Side-chain replacements in a minibinder modelled against 3-hydroxyacyl-ACP dehydratase

The target was 3-hydroxyacyl-ACP dehydratase from Pseudomonas.

Target sequence: MMDDCEMHMDELESAARISALAQGIPFRFIDRVRFLDRERVITELHRQPMPGRFVDNDPIEMIALLEFAAQSSGLILRERRERPGGPGMITSFSQVQRKLLSPLQFPLYLESRLTDERHVLFDFAFEIRSAHQPAVSGNVGIYLRG

Starting binder sequence: GLTYDQVFDVGEELEKKLPPDATEDELRKAIKDAAKKLGIPESDTPKAIDVFFDFLSQLANIAGMSLEDLIKKVGIKGLLQNFFVF

The two are predicted to dock like this:
Amino acid sequence: MMDDCEMHMDELESAARISALAQGIPFRFIDRVRFLDRERVITELHRQPMPGRFVDNDPIEMIALLEFAAQSSGLILRERRERPGGPGMITSFSQVQRKLLSPLQFPLYLESRLTDERHVLFDFAFEIRSAHQPAVSGNVGIYLRG
Amino acid sequence: GLTYDQVFDVGEELEKKLPPDATEDELRKAIKDAAKKLGIPESDTPKAIDVFFDFLSQLANIAGMSLEDLIKKVGIKGLLQNFFVF
């Protein structure tokens, strides 16, 4: 589970890591990075990412949450590179489950962990929590362009 | 065979050329046109179409909607941003 000692990334470093994701993606779905290393990331989303486009419990909220998970997982890939490399592309989602049926309460916390690496293909397991409860979980696959 | 680099290049062409209100048929044509421009063999074009539509269908399934309804609500261009690059 998330450990308070592991949430040390300061606000300036968090902003820098988030801004590095801006190239190639017109939307940013990460408001804060709390922890990041070569295998795991913890991020926050403080508000609904596309205000005015969703009502509470809108199925499109799931699509936005998947992008939140993919962008967060992409931070692990950037941490593993010595230099900015080629872009990443989402290849798959699997085992996606909505665990909390009530409306999500912000901030949302996401943890993602690298689970498999096969050359340029990377798999991540993620969990999004709302009000300290598991809300959404799943796996995301990412192709890293060399 | 079709590579992930080729899929990525097709996706970038779609982002440039595809109108926000594109239909499924317009998406198929745009994929064919992009593949041709990029020198992807015509024998691989059906696979390129399948890759994009399989991804969109997966999103629709996760959202609990038909693909048609998801496209109407969000638009193909907005949905394809989930293919994009970090």
């Amino acid at each position: 589970m998330m450990d308070d000692c592991e949430m040390h990334m300061d606000e300036l470093e968090s902003a820098a890591r988030i801004s590095a994701l801006a190239q190639g993606i017109p939307f940013r779905f990460i408001d804060r990075v709390r922890f990041l290393d070569r295998e795991r990331v913890i991020t926050e989303l403080h508000r609904q990412p596309m205000p005015g486009r969703f009502v509470d419990n809108d199925p499109i909220e799931m699509i936005a949450l998947l992008e939140f998970a993919a962008q967060s997982s992409g931070l692990i890939l950037r941490e593993r590179r010595e230099r900015p490399g080629g872009p990443g592309m989402i290849t798959s989602f699997s085992q996606v489950q909505r665990k909390l049926l009530s409306p999500l309460q912000f901030p949302l916390y996401l943890e993602s962990r690298l689970t498999d690496e096969r050359h340029v293909l990377f798999d991540f397991a993620f969990e999004i929590r709302s009000a300290h409860q598991p809300a959404v979980s799943g796996n995301v696959g990412i192709y890293l362009r060399g | 065979g079709l590579t992930y680099d080729q899929v990525f290049d097709v996706g970038e062409e779609l982002e440039k050329k595809l109108p926000p209100d594109a239909t499924e048929d317009e998406l198929r044509k745009a994929i064919k046109d992009a593949a041709k421009k990029l020198g992807i063999p015509e024998s691989d074009t059906p696979k390129a179409i399948d890759v994009f539509f399989d991804f969109l269908s997966q999103l629709a399934n996760i959202a609990g909607m038909s693909l048609e309804d998801l496209i109407k609500k969000v638009g193909i261009k907005g949905l394809l941003q989930n293919f994009f690059v970090f």

All structures and outcomes below came from computation, and none was confirmed by experiment.

(1) Q58L+F86L was made in the starting binder, which served as the template (the best design so far). Binder Q58, in helix 3, had contacted target F93 and hydrogen-bonded to its backbone. The terminal F86 had lain against target A70, G74, I90 and I142, with a main-chain hydrogen bond to G88. Compared with the template, the mutant produced looser predicted binding. L58 only grazed F93, while L86 met target G74, P87 and G88. Both hydrogen bonds were gone, and either replacement could have been responsible.

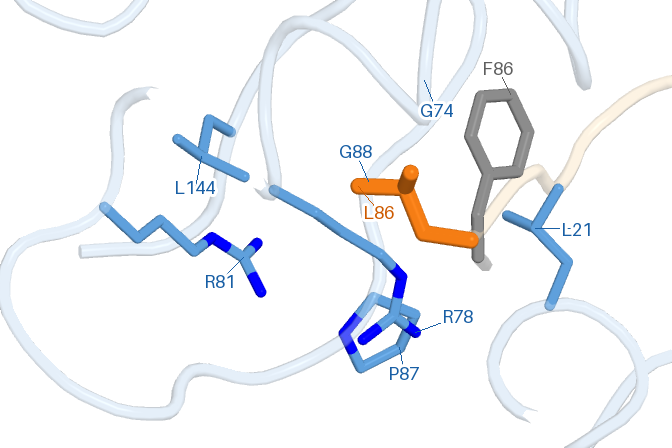
F86L near target G74, P87 and G88, with the old side chain in gray, the new one in orange and target residues in blue. Here and below, any dashes link polar atoms that lie close in one sampled model; the discussion ignores those that don't recur across predictions.

(2) I62E changed a helix 3 residue that had rested on target L66 and V96. Predicted affinity diminished versus the template. E62 reached the same residues, although binder F86 lost touch with target G74. The likely cost was placing a carboxylate, which favors water, against a nonpolar patch.

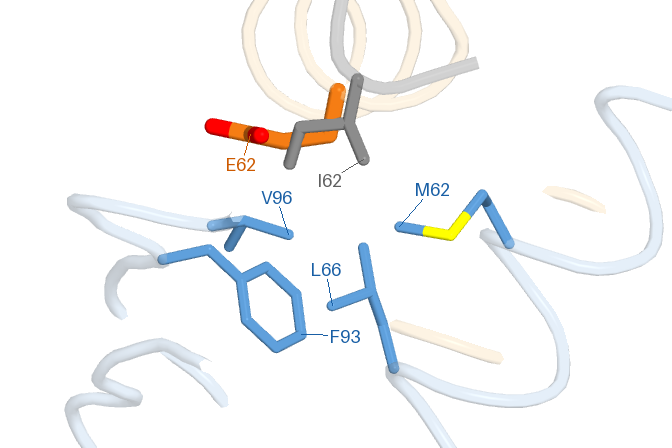
I62E beside target M62, L66, F93 and V96.

(3) F86P replaced the terminal ring that had contacted target A70, G74, I90 and I142. All told, this mutant was predicted to bind more strongly, and it became the template. P86 lay against target L21, I25 and Q71, while binder V85 took over the contacts with A70, I90 and I142 and the main-chain bond to G88. In helix 1, binder D5 gained a backbone hydrogen bond with target R145, and binder F8 reached Y143. The benefit probably came from reseating the tail, with valine filling the vacated site and proline covering additional surface.

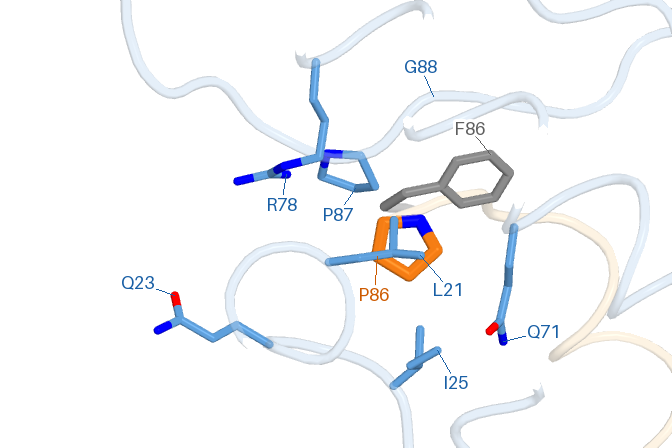
F86P among target L21, I25, Q71 and G88.

(4) K73L altered a helix 4 lysine that touched target I60 in the template. The mutant was predicted to bind worse than the template. L73 kept that contact, and binder L70 gained one with target I63. Lysine had paired with target D58 in the starting model, so losing a positive charge near that acid may have mattered, although the template itself lacked the salt bridge.

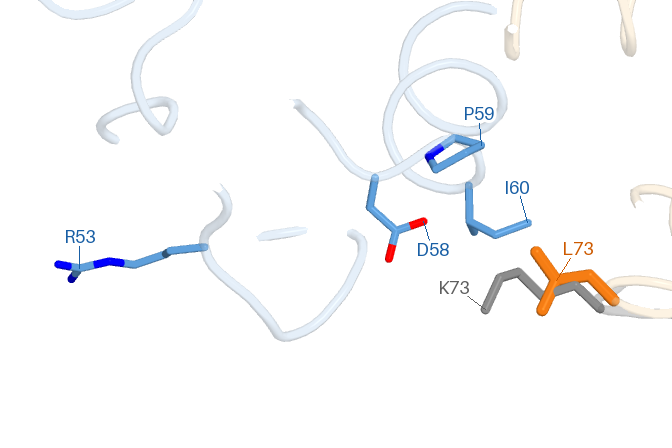
K73L near target R53, D58 and I60.

(5) Y4T+Q58F changed helices 1 and 3. Binder Y4 had covered target M89, T91, L121 and Y143, and Q58 had hydrogen-bonded to the backbone of target F93. According to the model, the pair greatly decreased binding. T4 retained only Y143, while F58 touched target L66 and F93 but could not form the hydrogen bond. Binder F55, I62 and V85 also lost contacts. Both the smaller side chain at position 4 and the missing amide at 58 were plausible causes.

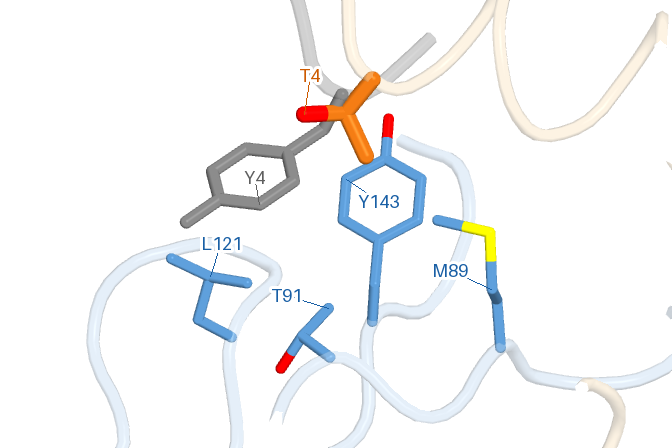
Y4T beside target M89, T91, L121 and Y143.

(6) N82P+V85E altered helix 5 and the tail. Binder N82 had only brushed target I63, E67 and I90, whereas V85 had sat among target A70, G88, I90 and I142. The mutant produced much looser predicted binding than the template. P82 touched E67, but E85 left the valine's site for target I25, giving up the main-chain bond to G88. A charge was probably unwelcome in that nonpolar site, and proline may also have disturbed the helix.

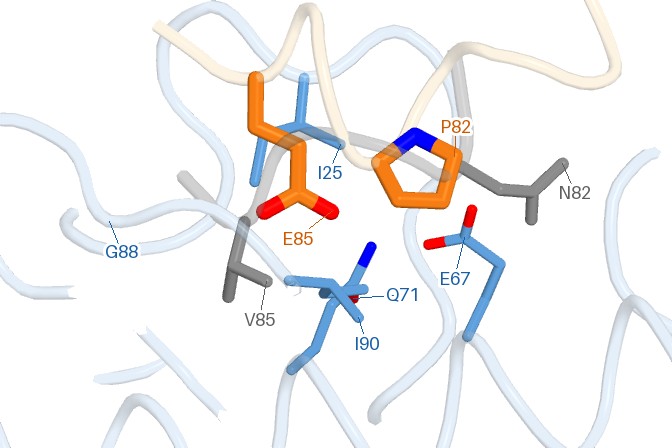
V85E and N82P near target I25, E67, G88 and I90, with the old binder superimposed on the new pose.

(7) A63L+V85S replaced a helix 3 alanine that had faced target P59 and I63, together with the valine seated by target A70, I90 and I142. Predicted affinity fell far below that of the template. L63 added a contact with target M62, but S85 made only glancing contact with G88, and binder Y4, D5 and Q58 each lost an interaction. Serine was probably too small and polar for the valine's site, though crowding by leucine could also have contributed.

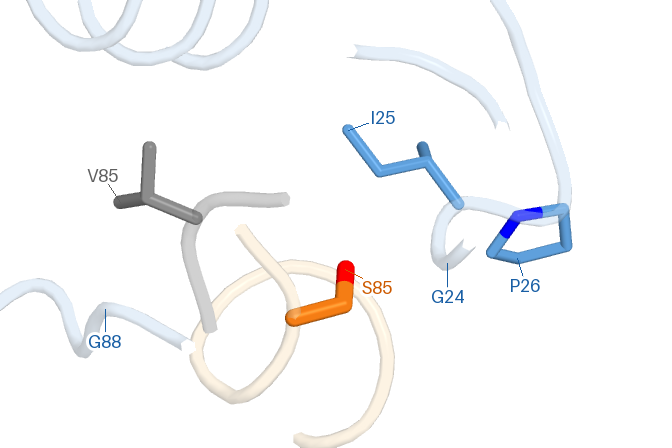
V85S near target G24, I25, P26 and G88, with the old binder superimposed on the new pose.

(8) V85N changed only the valine that had contacted target A70, I90 and I142 and bonded to the G88 backbone. Overall, the mutant was expected to bind more weakly. N85 merely skimmed target Q23, P87 and G88, and binder P86 came away from target L21. Since asparagine is not much larger than valine, this suggested that nonpolar character held the tail in place.

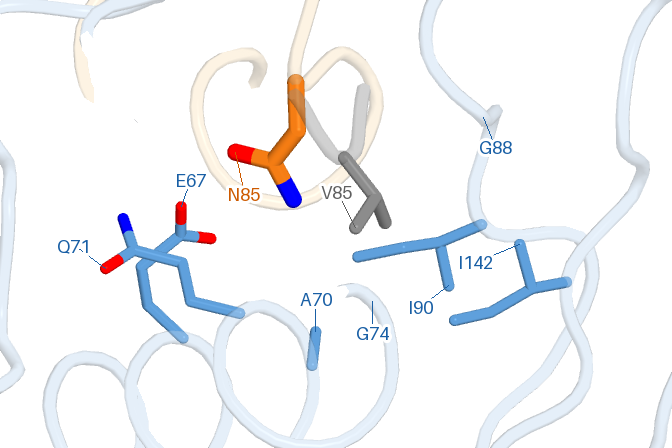
V85N with target A70, G88, I90 and I142.

(9) Q58L, this time alone, replaced the glutamine that had touched target F93 and hydrogen-bonded to its backbone. Versus the template, it bound worse in the prediction. L58 still lay against F93, so the missing hydrogen bond was the likeliest cause. The backbone at this strand position apparently favored a polar partner, despite the aromatic side chain it carried.

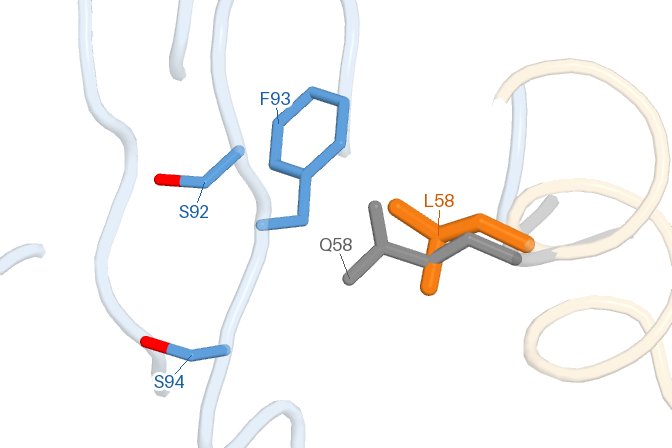
Q58L beside target S92, F93 and S94.

(10) A63E replaced the small helix 3 residue that had nestled against target P59 and I63. The model indicated a large decrease in binding. No reliable pose emerged, so new contacts could not be assigned. A longer, charged side chain presumably fitted poorly where the binder helix approached this nonpolar surface.

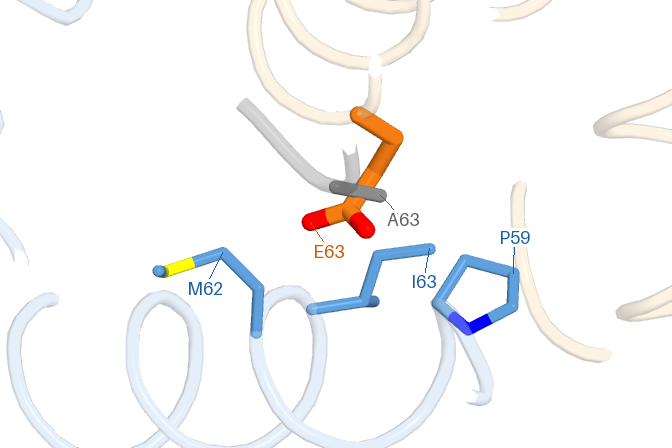
A63E near target P59, M62 and I63.

(11) E15Y changed a helix 1 residue that had no consistent contact with the target. Compared with the template, it gave looser predicted binding. Y15 reached target P26 only marginally, and the contacts did not explain the decline.

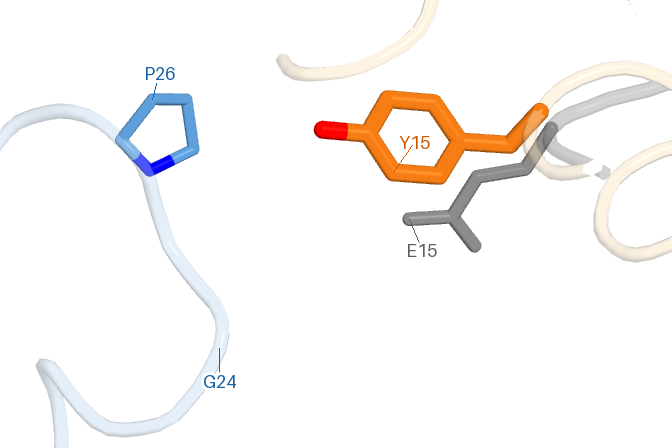
E15Y near target G24 and P26.

(12) D9W+L59W put tryptophans into helices 1 and 3. Binder D9 had formed a salt bridge with target R145, and L59 had lain against target I63 and F93. Predicted affinity was greatly diminished versus the template. W9 scarcely met R145, and binder D5 lost its backbone bond to that residue. W59 added target L66, but binder I62 came off target V96. The lost charge pair, the extra bulk beside I62, or both may have been responsible.

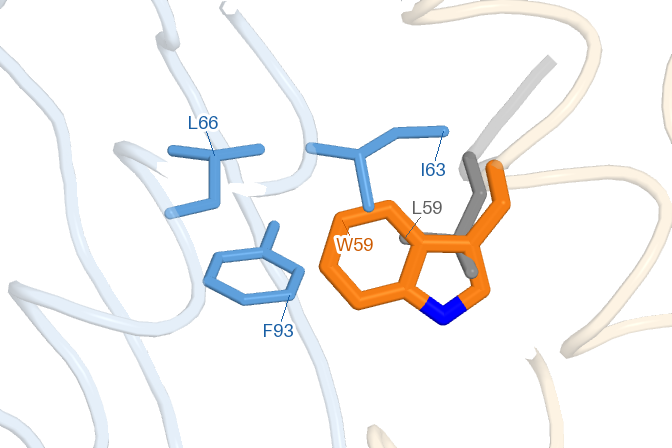
L59W beside target I63, L66 and F93.

(13) Y4F removed the hydroxyl from the helix 1 ring that had covered target M89, T91, L121 and Y143. All told, the mutant was predicted to bind about as well as the template, which was left unchanged. F4 preserved all of these contacts, suggesting that the ring did the packing and the hydroxyl added little.

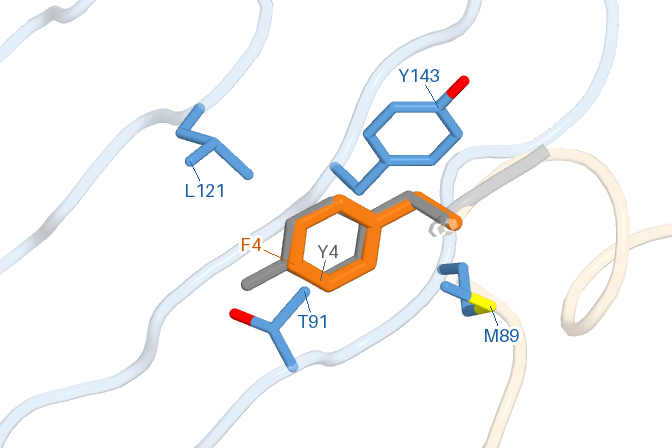
Y4F among target M89, T91, L121 and Y143.

(14) F55G+F84H replaced two phenylalanines. Binder F55, in helix 3, had touched target I90, and F84, in the tail, had touched target M89. The mutant was expected to bind worse than the template. G55 made no lasting contact, H84 shifted to target P87, and binder Y4, D5 and L59 also lost interactions. Reduced nonpolar cover of the target strand was a likely cause, and glycine may have loosened the helix, but the effects could not be separated.

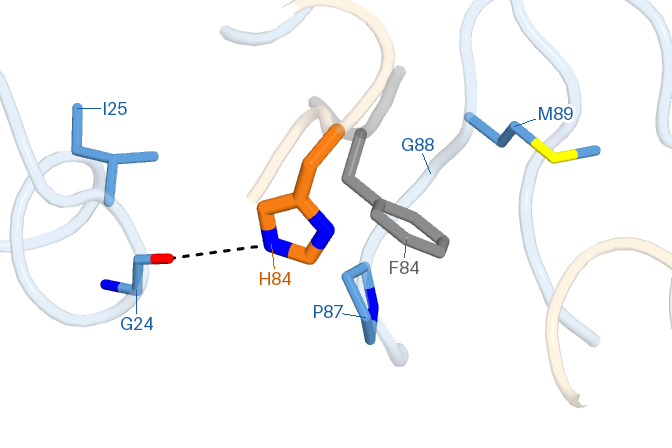
F84H near target P87, G88 and M89.

(15) L59W+P86Y replaced the leucine that had met target I63 and F93 and the proline that had met target L21, I25 and Q71. According to the model, binding decreased sharply. Y86 exchanged the proline's contacts for target P87. W59 again reached target L66 while binder I62 lost V96, and binder Q58 no longer packed against F93. The recurring displacement suggested crowding by tryptophan, although the altered tail could have contributed as well.

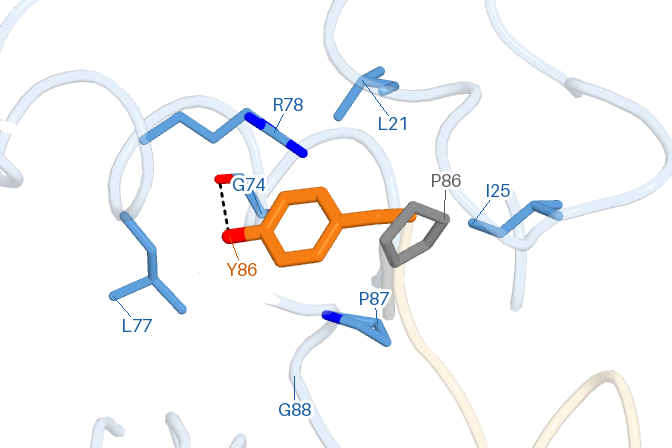
P86Y with target L21, I25, R78 and P87.

(16) F55P changed the helix 3 phenylalanine that had rested on target I90. Relative to the template, it produced far looser predicted binding. The complex could not be modelled with confidence. Proline lacks the amide hydrogen needed within a helix, so beyond removing the ring it may have distorted the segment carrying binder Q58, L59 and I62.

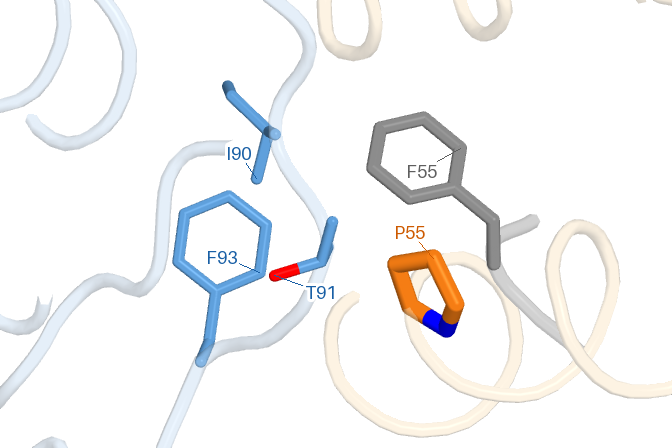
F55P near target I90, T91 and F93.

(17) N82I+F83K altered adjacent helix 5 residues. Binder N82 had lightly touched target I63, E67 and I90, while F83 had contacted target M89 and shared a main-chain hydrogen bond with I90. Predicted affinity improved, and the mutant became the template. I82 packed against E67. K83 kept the phenylalanine's interactions and added a hydrogen bond to the I90 backbone. Elsewhere, binder E12 paired with target R145, and V85 lost contact with I142. Closer packing at 82 and the added bond at 83 may both have helped, but neither replacement was tested alone.

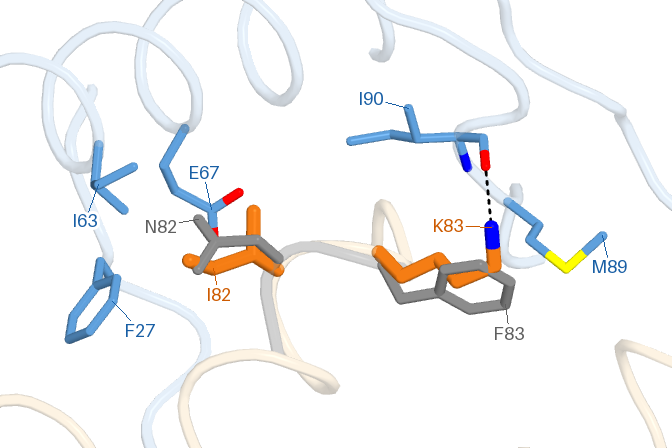
F83K and N82I beside target E67, M89 and I90.

(18) E12Q+K73R changed helices 1 and 4. In the template, binder E12 had formed a salt bridge with target R145, and K73 had touched target I60 and made a backbone hydrogen bond with R53. Overall, the mutant was predicted to bind more strongly, and both replacements were kept. Q12 gave up its salt bridge and only brushed target P87. R73 retained I60 and formed a salt bridge with target D58, without the R53 bond. Arginine's longer reach and broad charged group offered a plausible explanation, though its effect was not isolated from that of E12Q.

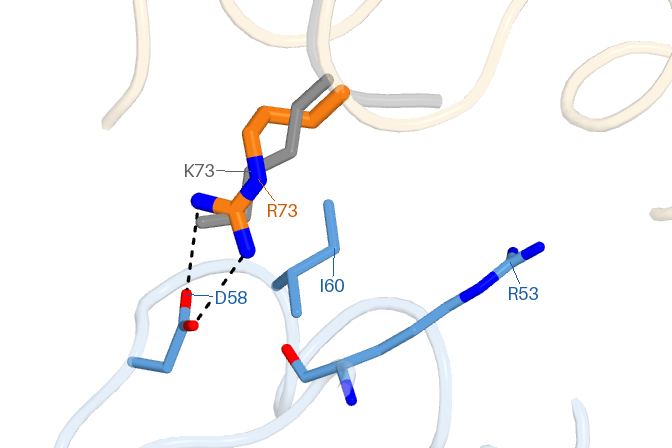
K73R near target R53, D58 and I60.

The best design was mutant 18, which carried E12Q+K73R+N82I+F83K+F86P. Its interface was modelled with confidence, and it was predicted to bind far better than the starting binder.

Final binder sequence: GLTYDQVFDVGQELEKKLPPDATEDELRKAIKDAAKKLGIPESDTPKAIDVFFDFLSQLANIAGMSLEDLIKRVGIKGLLQIKFVP

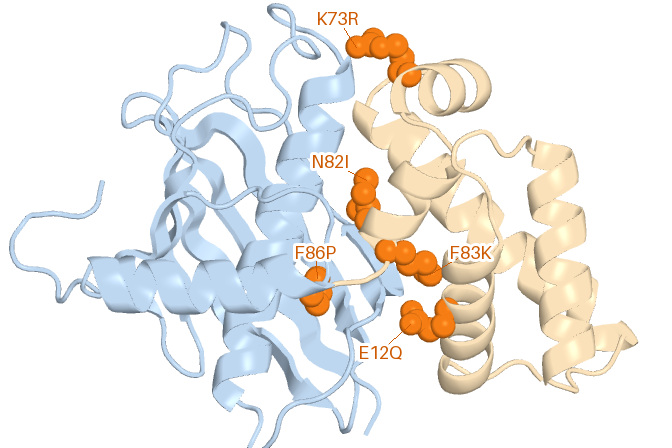
The whole final complex, with the target in pale blue, the binder in pale orange and side chains that differ from the start as orange spheres.

Taken together, the predictions favored a binder that covered the target's nonpolar surface and satisfied the backbone of the G88 to F93 segment. In the tail, they favored V85 against target A70 and I90, with its main chain bonded to G88, followed by P86 against target L21. Just before it, I82 on target E67 and K83 bonded to the I90 backbone were favored as a pair.

Along helix 3, the preferred side chains were nonpolar F55, L59 and I62 over target I63, L66, I90, F93 and V96, a small A63 against target I63, and a hydrogen-bonding Q58 at the F93 backbone. In helix 1, either tyrosine or phenylalanine at position 4 suited target T91, L121 and Y143, while the acidic D5 and D9 paired with target R145. In helix 4, the models favored a positive side chain at 73 near target D58.

The predictions disfavored polar residues at binder position 85, glutamate at 62 or 63, leucine at 58 or 73, tyrosine at 15 and proline at 55. Threonine at 4 and tryptophan at 59 also appeared unfavorable, though each was seen only alongside another replacement.